Researcher: Which surface of this archaeal acylphosphatase does the nanobody cover? Here are the two chains.

Target: MKLKITITGPKVQGVGYRPYLAELAMRLALRGFEVYNEGDDAVVALLESDDLRVKEFFKLATLERPSLALVDNVKSEDFTGDVMPLWQFASINSATQMNREIPILLEMRDDIKGLREDIQPGLAVQLGQVQADIRAIKSRLGMP

Starting nanobody: EVQLVESGGGLVQAGGSLRLSCVASGITFSTNALAWYRQPPGNERDWVATIHQGKAVYADSVKGRFTVSRDNAKNTLYLQMNSLEPEDTATYYCWDFDSDIWGQGTLVTVSS

In silico complex, binder last:
């Protein structure tokens, strides 16, 4: 069974939803799993497994959520595309978690890059100060 | 008949170490994605670690303390558990992704 789950709401991105759903997929030992942000207001999960595990995942995704999430809707639809094998997703997710743990400081740099592209000019001065601090800390974490 | 058999569980004091083994029969592990799971008493089963083609990934709760490995010649998956904590008390299960087969589990009890 392949399923696409879309979680929509005013606060579903940046609240730990993707790690939350990934942990659930690992716990249920799905055959395949992918998760990504879509637009500004949605998180999408692609599942592949037997019917029982897919239905259990969907049930838990409708009943539980990260504590900071504000969810309007959780819906599912049939999916016919490819879904990444769970072991491959686990390797990619682990690399993402390492980047998240080591770089509170590197994640701040990526946030600053996103802010330069997407955000109001009023934050530009504060970003300059943070970039200087990130450069100092990068010498501690891994040169360069 | 395909079977996975875990062994090496037992009682250990906090801060101690233990090595679990999972031996397969009826299948060969050489290319399989393999995993360790655990179920604490009265709780849901949790993922611990996965290994595929020599690359290992770990749950955050065990990173730096646990090491998963495999010996293809012995058709065996290992879990080296160091710096054990009472929260590591669980029944540990071996899982083969390719066959979707589980072992019967081995109990690890960590006393304070």
């Amino acid at each position: 069974m392949k399923l696409k789950i879309t979680i929509t709401g005013p606060k579903v991105q940046g609240v730990g939803y993707r790690p939350y759903l990934a942990e659930l997929a690992m716990r249920l030992a799905l055959r395949g799993f992918e998760v990504y942000n879509e637009g500004d207001d949605a998180v999408v999960a692609l599942l592949e497994s037997d019917d029982l595990r897919v239905k259990e995942f969907f049930k838990l995704a409708t009943l539980e959520r990260p504590s900071l999430a504000l969810v309007d809707n959780v819906k599912s639809e049939d999916f016919t595309g490819d879904v990444m094998p769970l072991w491959q997703f686990a390797s990619i997710n682990s690399a993402t978690q390492m980047n998240r743990e080591i770089p509170i400081l590197l994640e701040m740099r990526d946030d600053i890059k996103g802010l330069r592209e997407d955000i109001q000019p009023g934050l530009a001065v504060q970003l300059g100060q943070v970039q200087a601090d990130i450069r100092a800390i990068k010498s501690r974490l891994g040169m360069p | 008949e395909v079977q996975l058999v875990e062994s090496g569980g037992g009682l250990v004091q906090a801060g101690g170490s233990l090595r679990l083994s999972c031996v397969a029969s009826g299948i060969t592990f050489s290319t399989n994605a393999l995993a360790w799971y655990r179920q604490p008493p009265g709780n849901e089963r949790d993922w611990v670690a996965t290994i595929h083609q020599g690359k290992a990934v770990y749950a955050d709760s065990v990173k730096g303390r646990f090491t998963v490995s495999r010996d293809n010649a012995k058709n065996t998956l290992y879990l080296q558990m160091n710096s054990l904590e009472p929260e590591d008390t669980a029944t540990y299960y071996c899982w083969d992704f390719d066959s979707d087969i589980w072992g019967q589990g081995t109990l690890v009890t960590v006393s304070s």

Modeller: It covers a mostly helical patch, with target M26, R27, A29, R31 and R53 on one side and P85, L86, W87, A90, S91 and S94 on the other. All structures and binding effects here are model predictions, so experiments might show something different. Numbering is sequential along each chain and follows no antibody scheme.

Researcher: Evaluate F97W in the binder's CDR3: better binder, worse or equivalent?

Modeller: A better binder, as predicted. F97 packs against target R31, P85 and W87, and its backbone hydrogen-bonds to R31. Tryptophan keeps all that and adds a hydrogen bond to the R31 backbone, probably through the ring NH that phenylalanine lacks. This becomes the current lead.

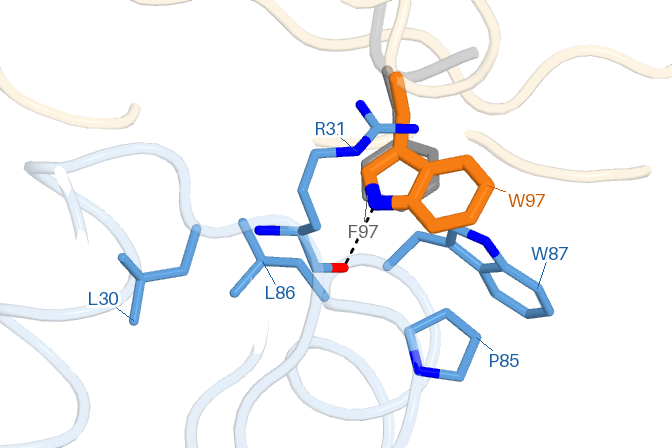
F97W beside target R31, P85 and W87, with the old side chain gray, the new one orange and target residues blue. Here and below, any dashes link polar atoms that lie close in one sampled model; the text counts only contacts that most of the models share.

Researcher: Does W97Y/D98S, both in CDR3, raise, lower or preserve binding?

Modeller: It lowers predicted binding sharply. The nanobody adopts another pose, with Y97 against target F89, I92, N93 and T96 and hydrogen-bonded to N93. Residue 98 goes from grazing target R31 to grazing T96. Losing tryptophan's hold on R31 may be the cause, though the edits aren't separated.

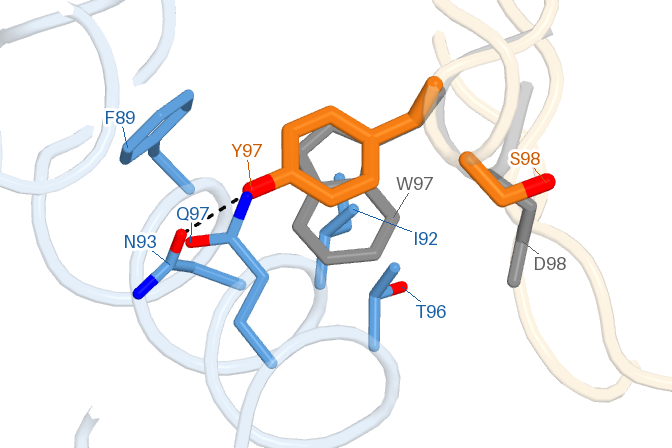
W97Y/D98S near target F89, I92, N93 and T96, with the old binder laid onto the new pose.

Researcher: Can V57W/D98A be regarded as beneficial?

Modeller: No, it is predicted to be highly detrimental, and no reliable pose emerges. In the current lead, CDR2's V57 lies against target A90, S91 and S94, while D98 only brushes R31. Tryptophan may be too bulky so close to the helix, but D98A could contribute.

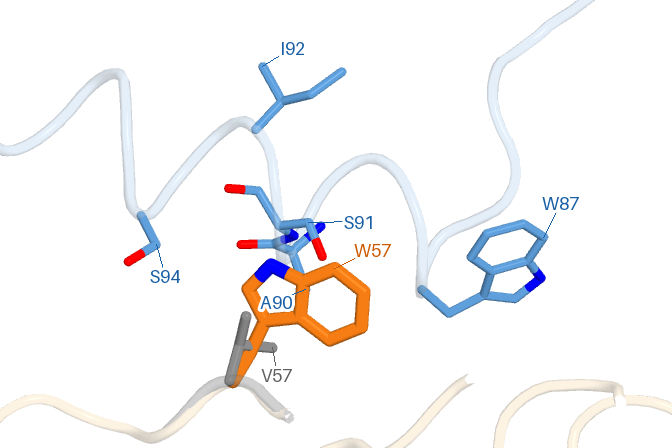
V57W near target A90, S91 and S94, with the variant laid onto the earlier pose.

Researcher: Would swapping the current lead for A33T/D100N improve our hit?

Modeller: No, the prediction is a major setback. In CDR1, T33 still touches target W87, as alanine does. In CDR3, D100 packs on target R31 and forms salt bridges with R31 and R53, whereas neutral asparagine makes only a hydrogen bond to R53. Lost charge pairing or crowding at 33 could be responsible.

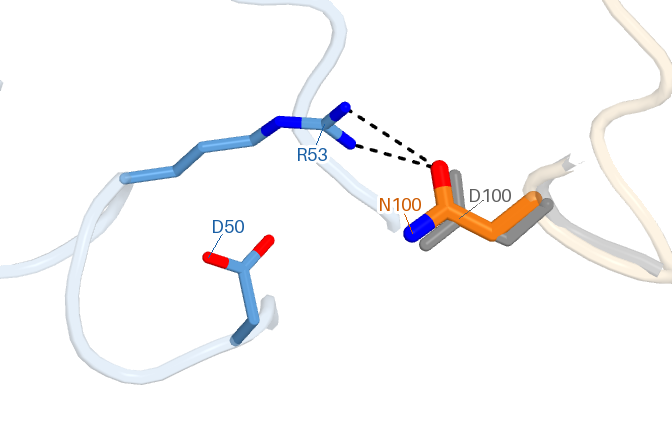
D100N near target D50 and R53, with the old binder laid onto the new pose.

Researcher: How does H52F, in CDR2, affect recognition of the target?

Modeller: Predicted recognition suffers badly. H52 rests against target W87, but with phenylalanine the nanobody has no dependable placement. Being aromatic seems insufficient, and histidine's smaller size or polarity may matter.

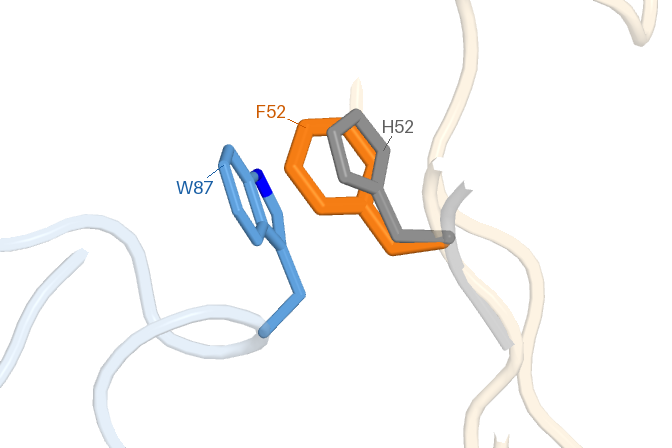
H52F beside target W87, with the variant laid onto the earlier pose.

Researcher: Is V57L/W95I a better, worse or equivalent binder?

Modeller: A far worse one by prediction, with no convincing pose. Leucine lengthens the side chain facing target A90, S91 and S94, and isoleucine removes the broad CDR3 ring lying on target A29 and L86. Both are hydrophobic, so shape may be the trouble at either site.

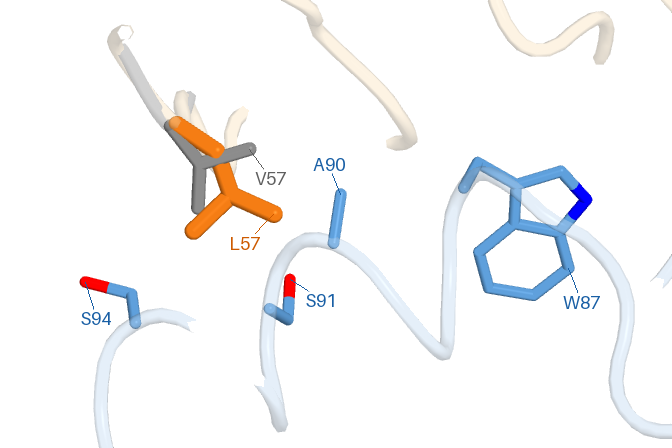
V57L near target A90, S91 and S94, with the variant laid onto the earlier pose.

Researcher: Indicate whether A33V alone raises, lowers or preserves binding.

Modeller: It greatly lowers modelled binding. Valine still touches target W87, but binder T50 loses its contact with that ring. I infer that a branched side chain at 33 disturbs the close fit around W87, which could also apply to the earlier threonine.

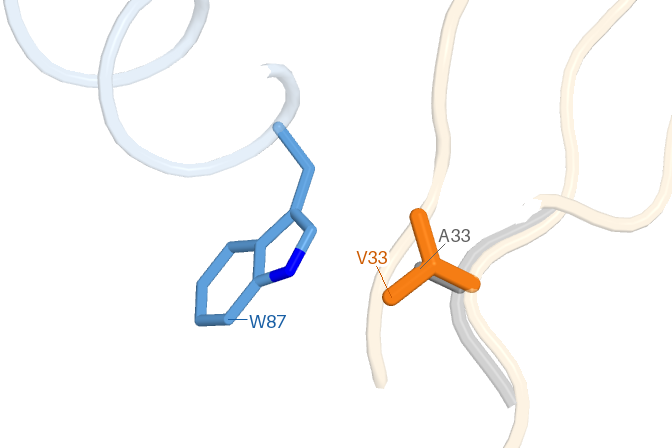
A33V beside target W87.

Researcher: Is V57T beneficial for engaging the target?

Modeller: No, it is predicted to be detrimental. Threonine keeps valine's contacts with target A90 and S91 but loses S94. The two are similar in shape, so replacing a methyl with a hydroxyl probably makes the packing against this helix less favorable.

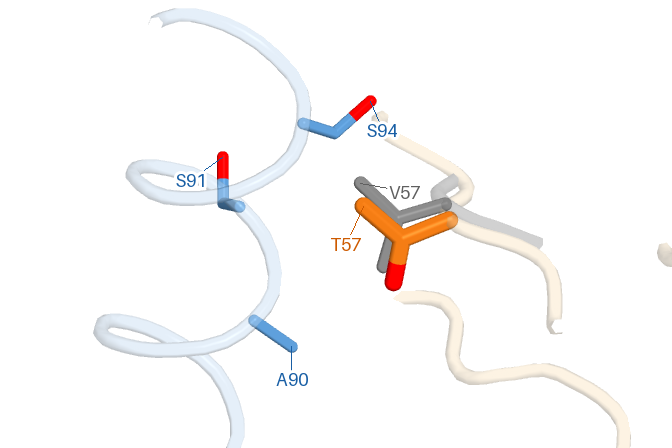
V57T beside target A90, S91 and S94.

Researcher: Would A33V/T50Y improve on the current lead?

Modeller: No, a large setback is expected. V33 still meets target W87. In CDR2, T50 packs on W87, while tyrosine also reaches target M26 and L86, and framework Y37 loses its packing on target R27. A33V already does poorly alone, so we learn only that tyrosine's wider reach doesn't rescue it.

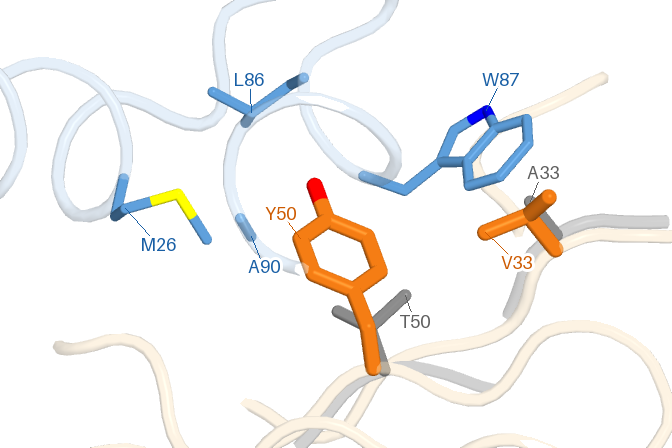
A33V/T50Y with target M26, L86, W87 and A90.

Researcher: Help me understand what W97D/D100W does to recognition.

Modeller: It suffers severely in the prediction. The pose changes, leaving D97 against target K59 and W100 against target M1, L3, K55 and F58. The ring on target P85 and W87 and the salt bridges to R31 and R53 are all gone, and the new contacts apparently can't compensate.

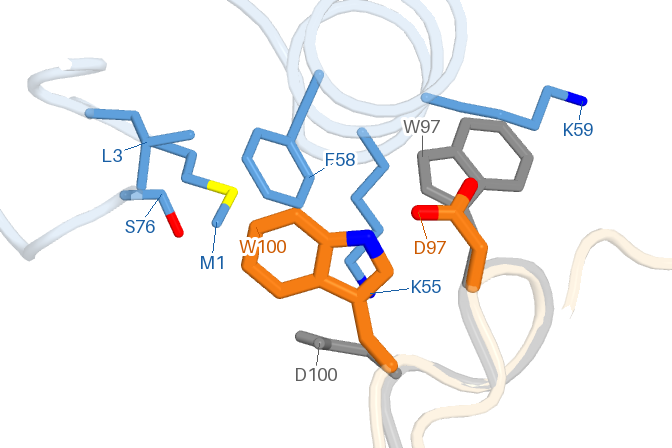
W97D/D100W near target M1, L3, K55, F58 and K59, with the old binder laid onto the new pose.

Researcher: Evaluate D98E/D100Y: better, worse or equivalent?

Modeller: Much worse, by prediction, and its placement is uncertain. Glutamate keeps the charge at 98, which has little target contact anyway. Tyrosine removes the charge paired with target R31 and R53, making it the likelier culprit, though that is unproven.

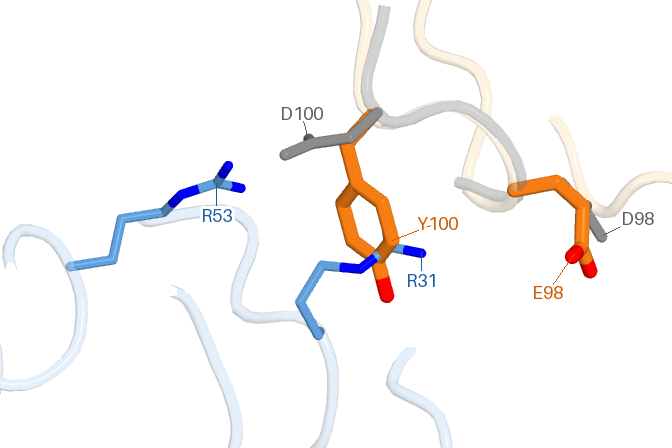
D98E/D100Y near target R31 and R53, with the variant laid onto the earlier pose.

Researcher: Does A33V/D100A raise, lower or preserve binding?

Modeller: It lowers computed binding steeply, leaving no trustworthy pose. Valine adds bulk beside target W87, and alanine cannot pair with the two target arginines. Since A33V is damaging by itself, the cost of D100A is unclear.

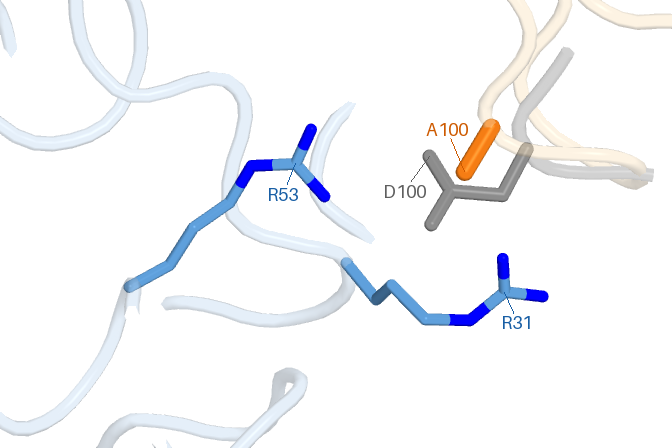
D100A near target R31 and R53.

Researcher: Can we count H52W as beneficial?

Modeller: No, it is modelled as strongly detrimental. Tryptophan packs on target W87 as histidine does, and binder D46 even gains a salt bridge to target R27. These contacts don't explain the result, though both larger rings at 52 fare poorly.

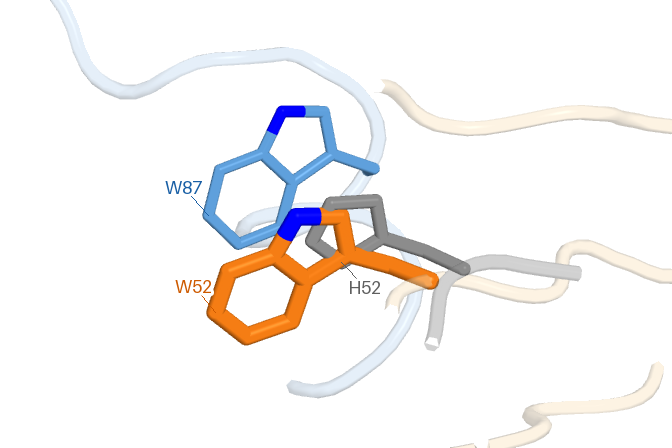
H52W beside target W87.

Researcher: Would swapping in G54E/A56I, both in CDR2, improve our hit?

Modeller: Yes, an improvement is predicted. Neither position makes steady target contact before or after, so the contacts offer no explanation. The edits might steady the loop carrying H52 and V57, but that is conjecture, and neither can be credited alone. This becomes the current lead, with F97W retained.

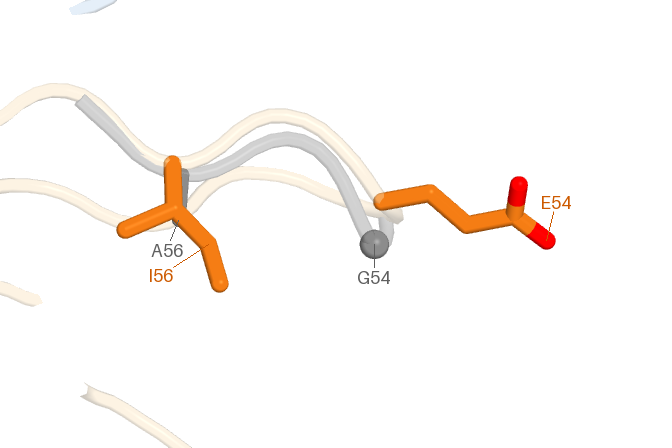
G54E/A56I, with no target residue close enough to be drawn.

Researcher: What effect does H52F/W97R have on recognition?

Modeller: Predicted recognition suffers greatly, with no credible pose. The candidate repeats the unfavorable phenylalanine beside target W87 and replaces the ring on R31, P85 and W87 with a positive charge. Target R31 might repel that arginine, but H52F could account for the result.

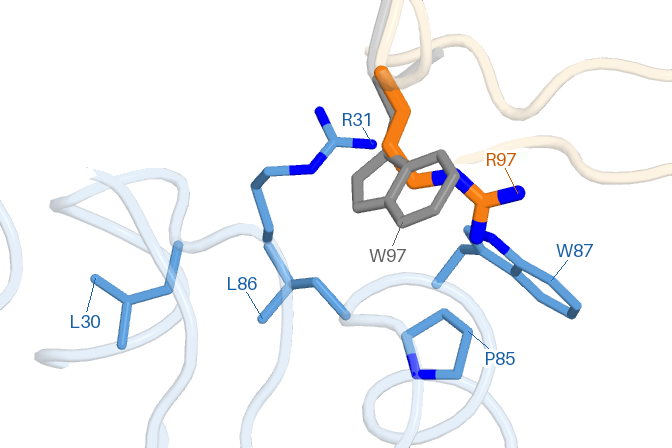
W97R near target R31, P85 and W87, with the variant laid onto the earlier pose.

Researcher: Is A33V/D98Q better, worse or equivalent?

Modeller: It is expected to bind far worse. V33 touches target W87, and binder T50 again loses that contact. Q98, like aspartate, only skims target R31. Binder D60 gains a hydrogen bond to target Q97 but sits near the like-charged target E101. The pattern resembles A33V alone, so it says little about glutamine.

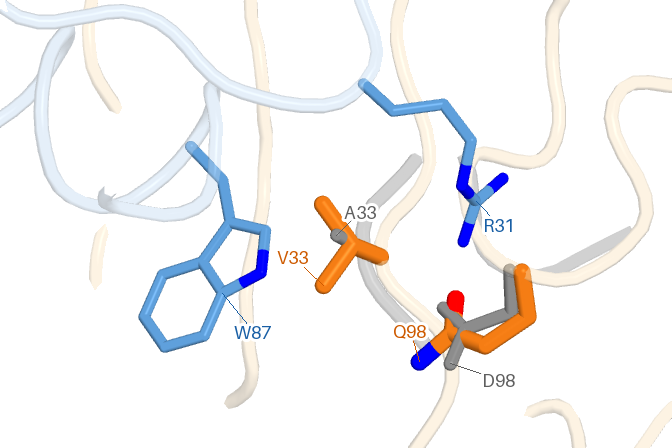
A33V/D98Q with target R31 and W87.

Researcher: Indicate whether H52M/K55H, both in CDR2, raises, lowers or preserves binding.

Modeller: It lowers predicted binding a great deal. The pose shifts: residue 52 moves from target W87 to A90, and residue 55 goes from brushing S91 to packing on S94. Binder W47 gains target R27, but T50 loses W87 and V57 loses A90 and S91. CDR2 seems to slip out of place, through either edit or both.

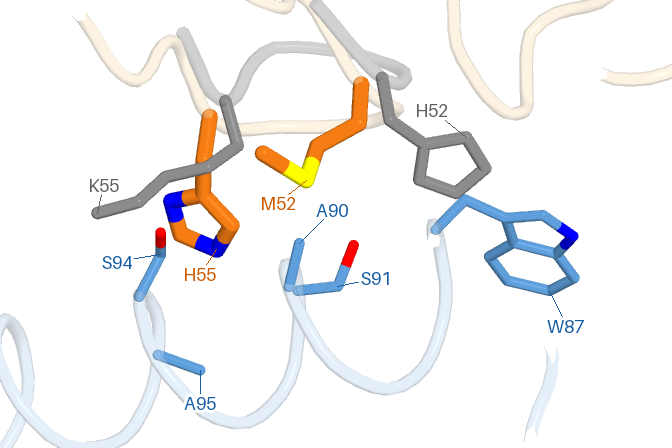
H52M/K55H near target W87, A90, S91 and S94, with the old binder laid onto the new pose.

Researcher: Can H52W/W97I be regarded as beneficial?

Modeller: No, the prediction is that it is very detrimental, and no reliable pose is found. Both residues border target W87 in the current lead. H52W is already unfavorable, and isoleucine lacks the flat ring and NH suited to target R31, although its own cost isn't isolated.

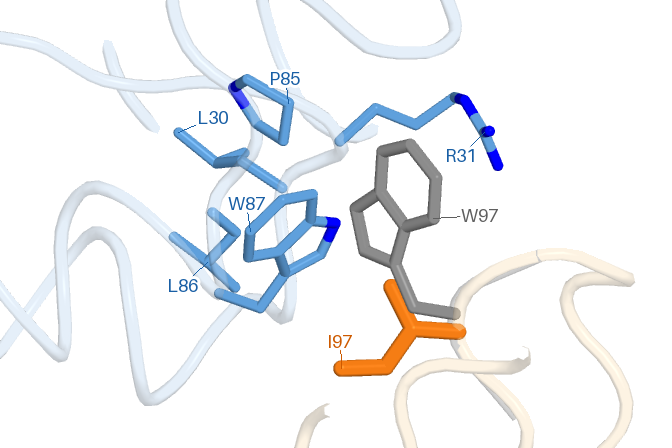
W97I near target R31, P85 and W87, with the variant laid onto the earlier pose.

Researcher: Which design is best overall?

Modeller: The one carrying G54E/A56I/F97W. It is predicted to bind far better than the start, with a confidently modelled interface.

Final nanobody: EVQLVESGGGLVQAGGSLRLSCVASGITFSTNALAWYRQPPGNERDWVATIHQEKIVYADSVKGRFTVSRDNAKNTLYLQMNSLEPEDTATYYCWDWDSDIWGQGTLVTVSS

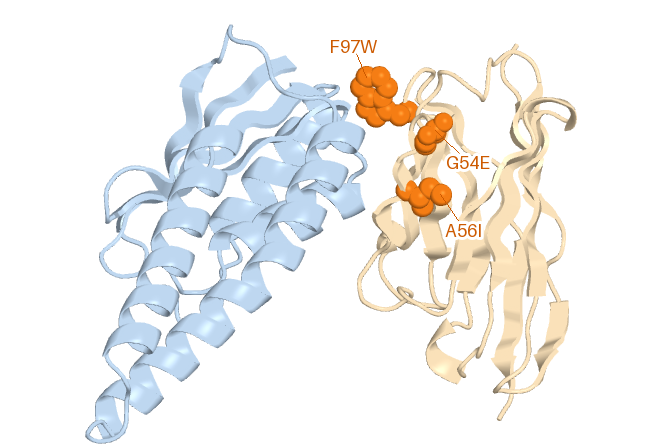
The whole final complex, with the target pale blue, the binder pale orange and side chains that differ from the start as orange spheres.

Researcher: What does this target want from a binder?

Modeller: The predictions favor a close fit around target W87, supplied by binder A33, T50, H52 and W97. They prefer tiny alanine at 33, histidine at 52 and, at 97, a tryptophan that both packs and hydrogen-bonds to the target R31 backbone. Compact, nonpolar V57 suits target A90 and S91. E54 and I56 are favored as a pair, without steady contact.

Aromatics cover the other side: binder W47 on target M26, W95 on A29 and L86, W102 on A29, and Y37 on R27 and A29, with a hydrogen bond to the M26 backbone. Binder D100 keeps a salt bridge to target R53 in the final design. That acid and these rings look worth preserving, though none is tested alone.

The predictions argue against branching at 33, larger rings at 52 and a polar substitute at 57. They also discourage chasing extra contacts at the expense of the fit around target W87 and R31.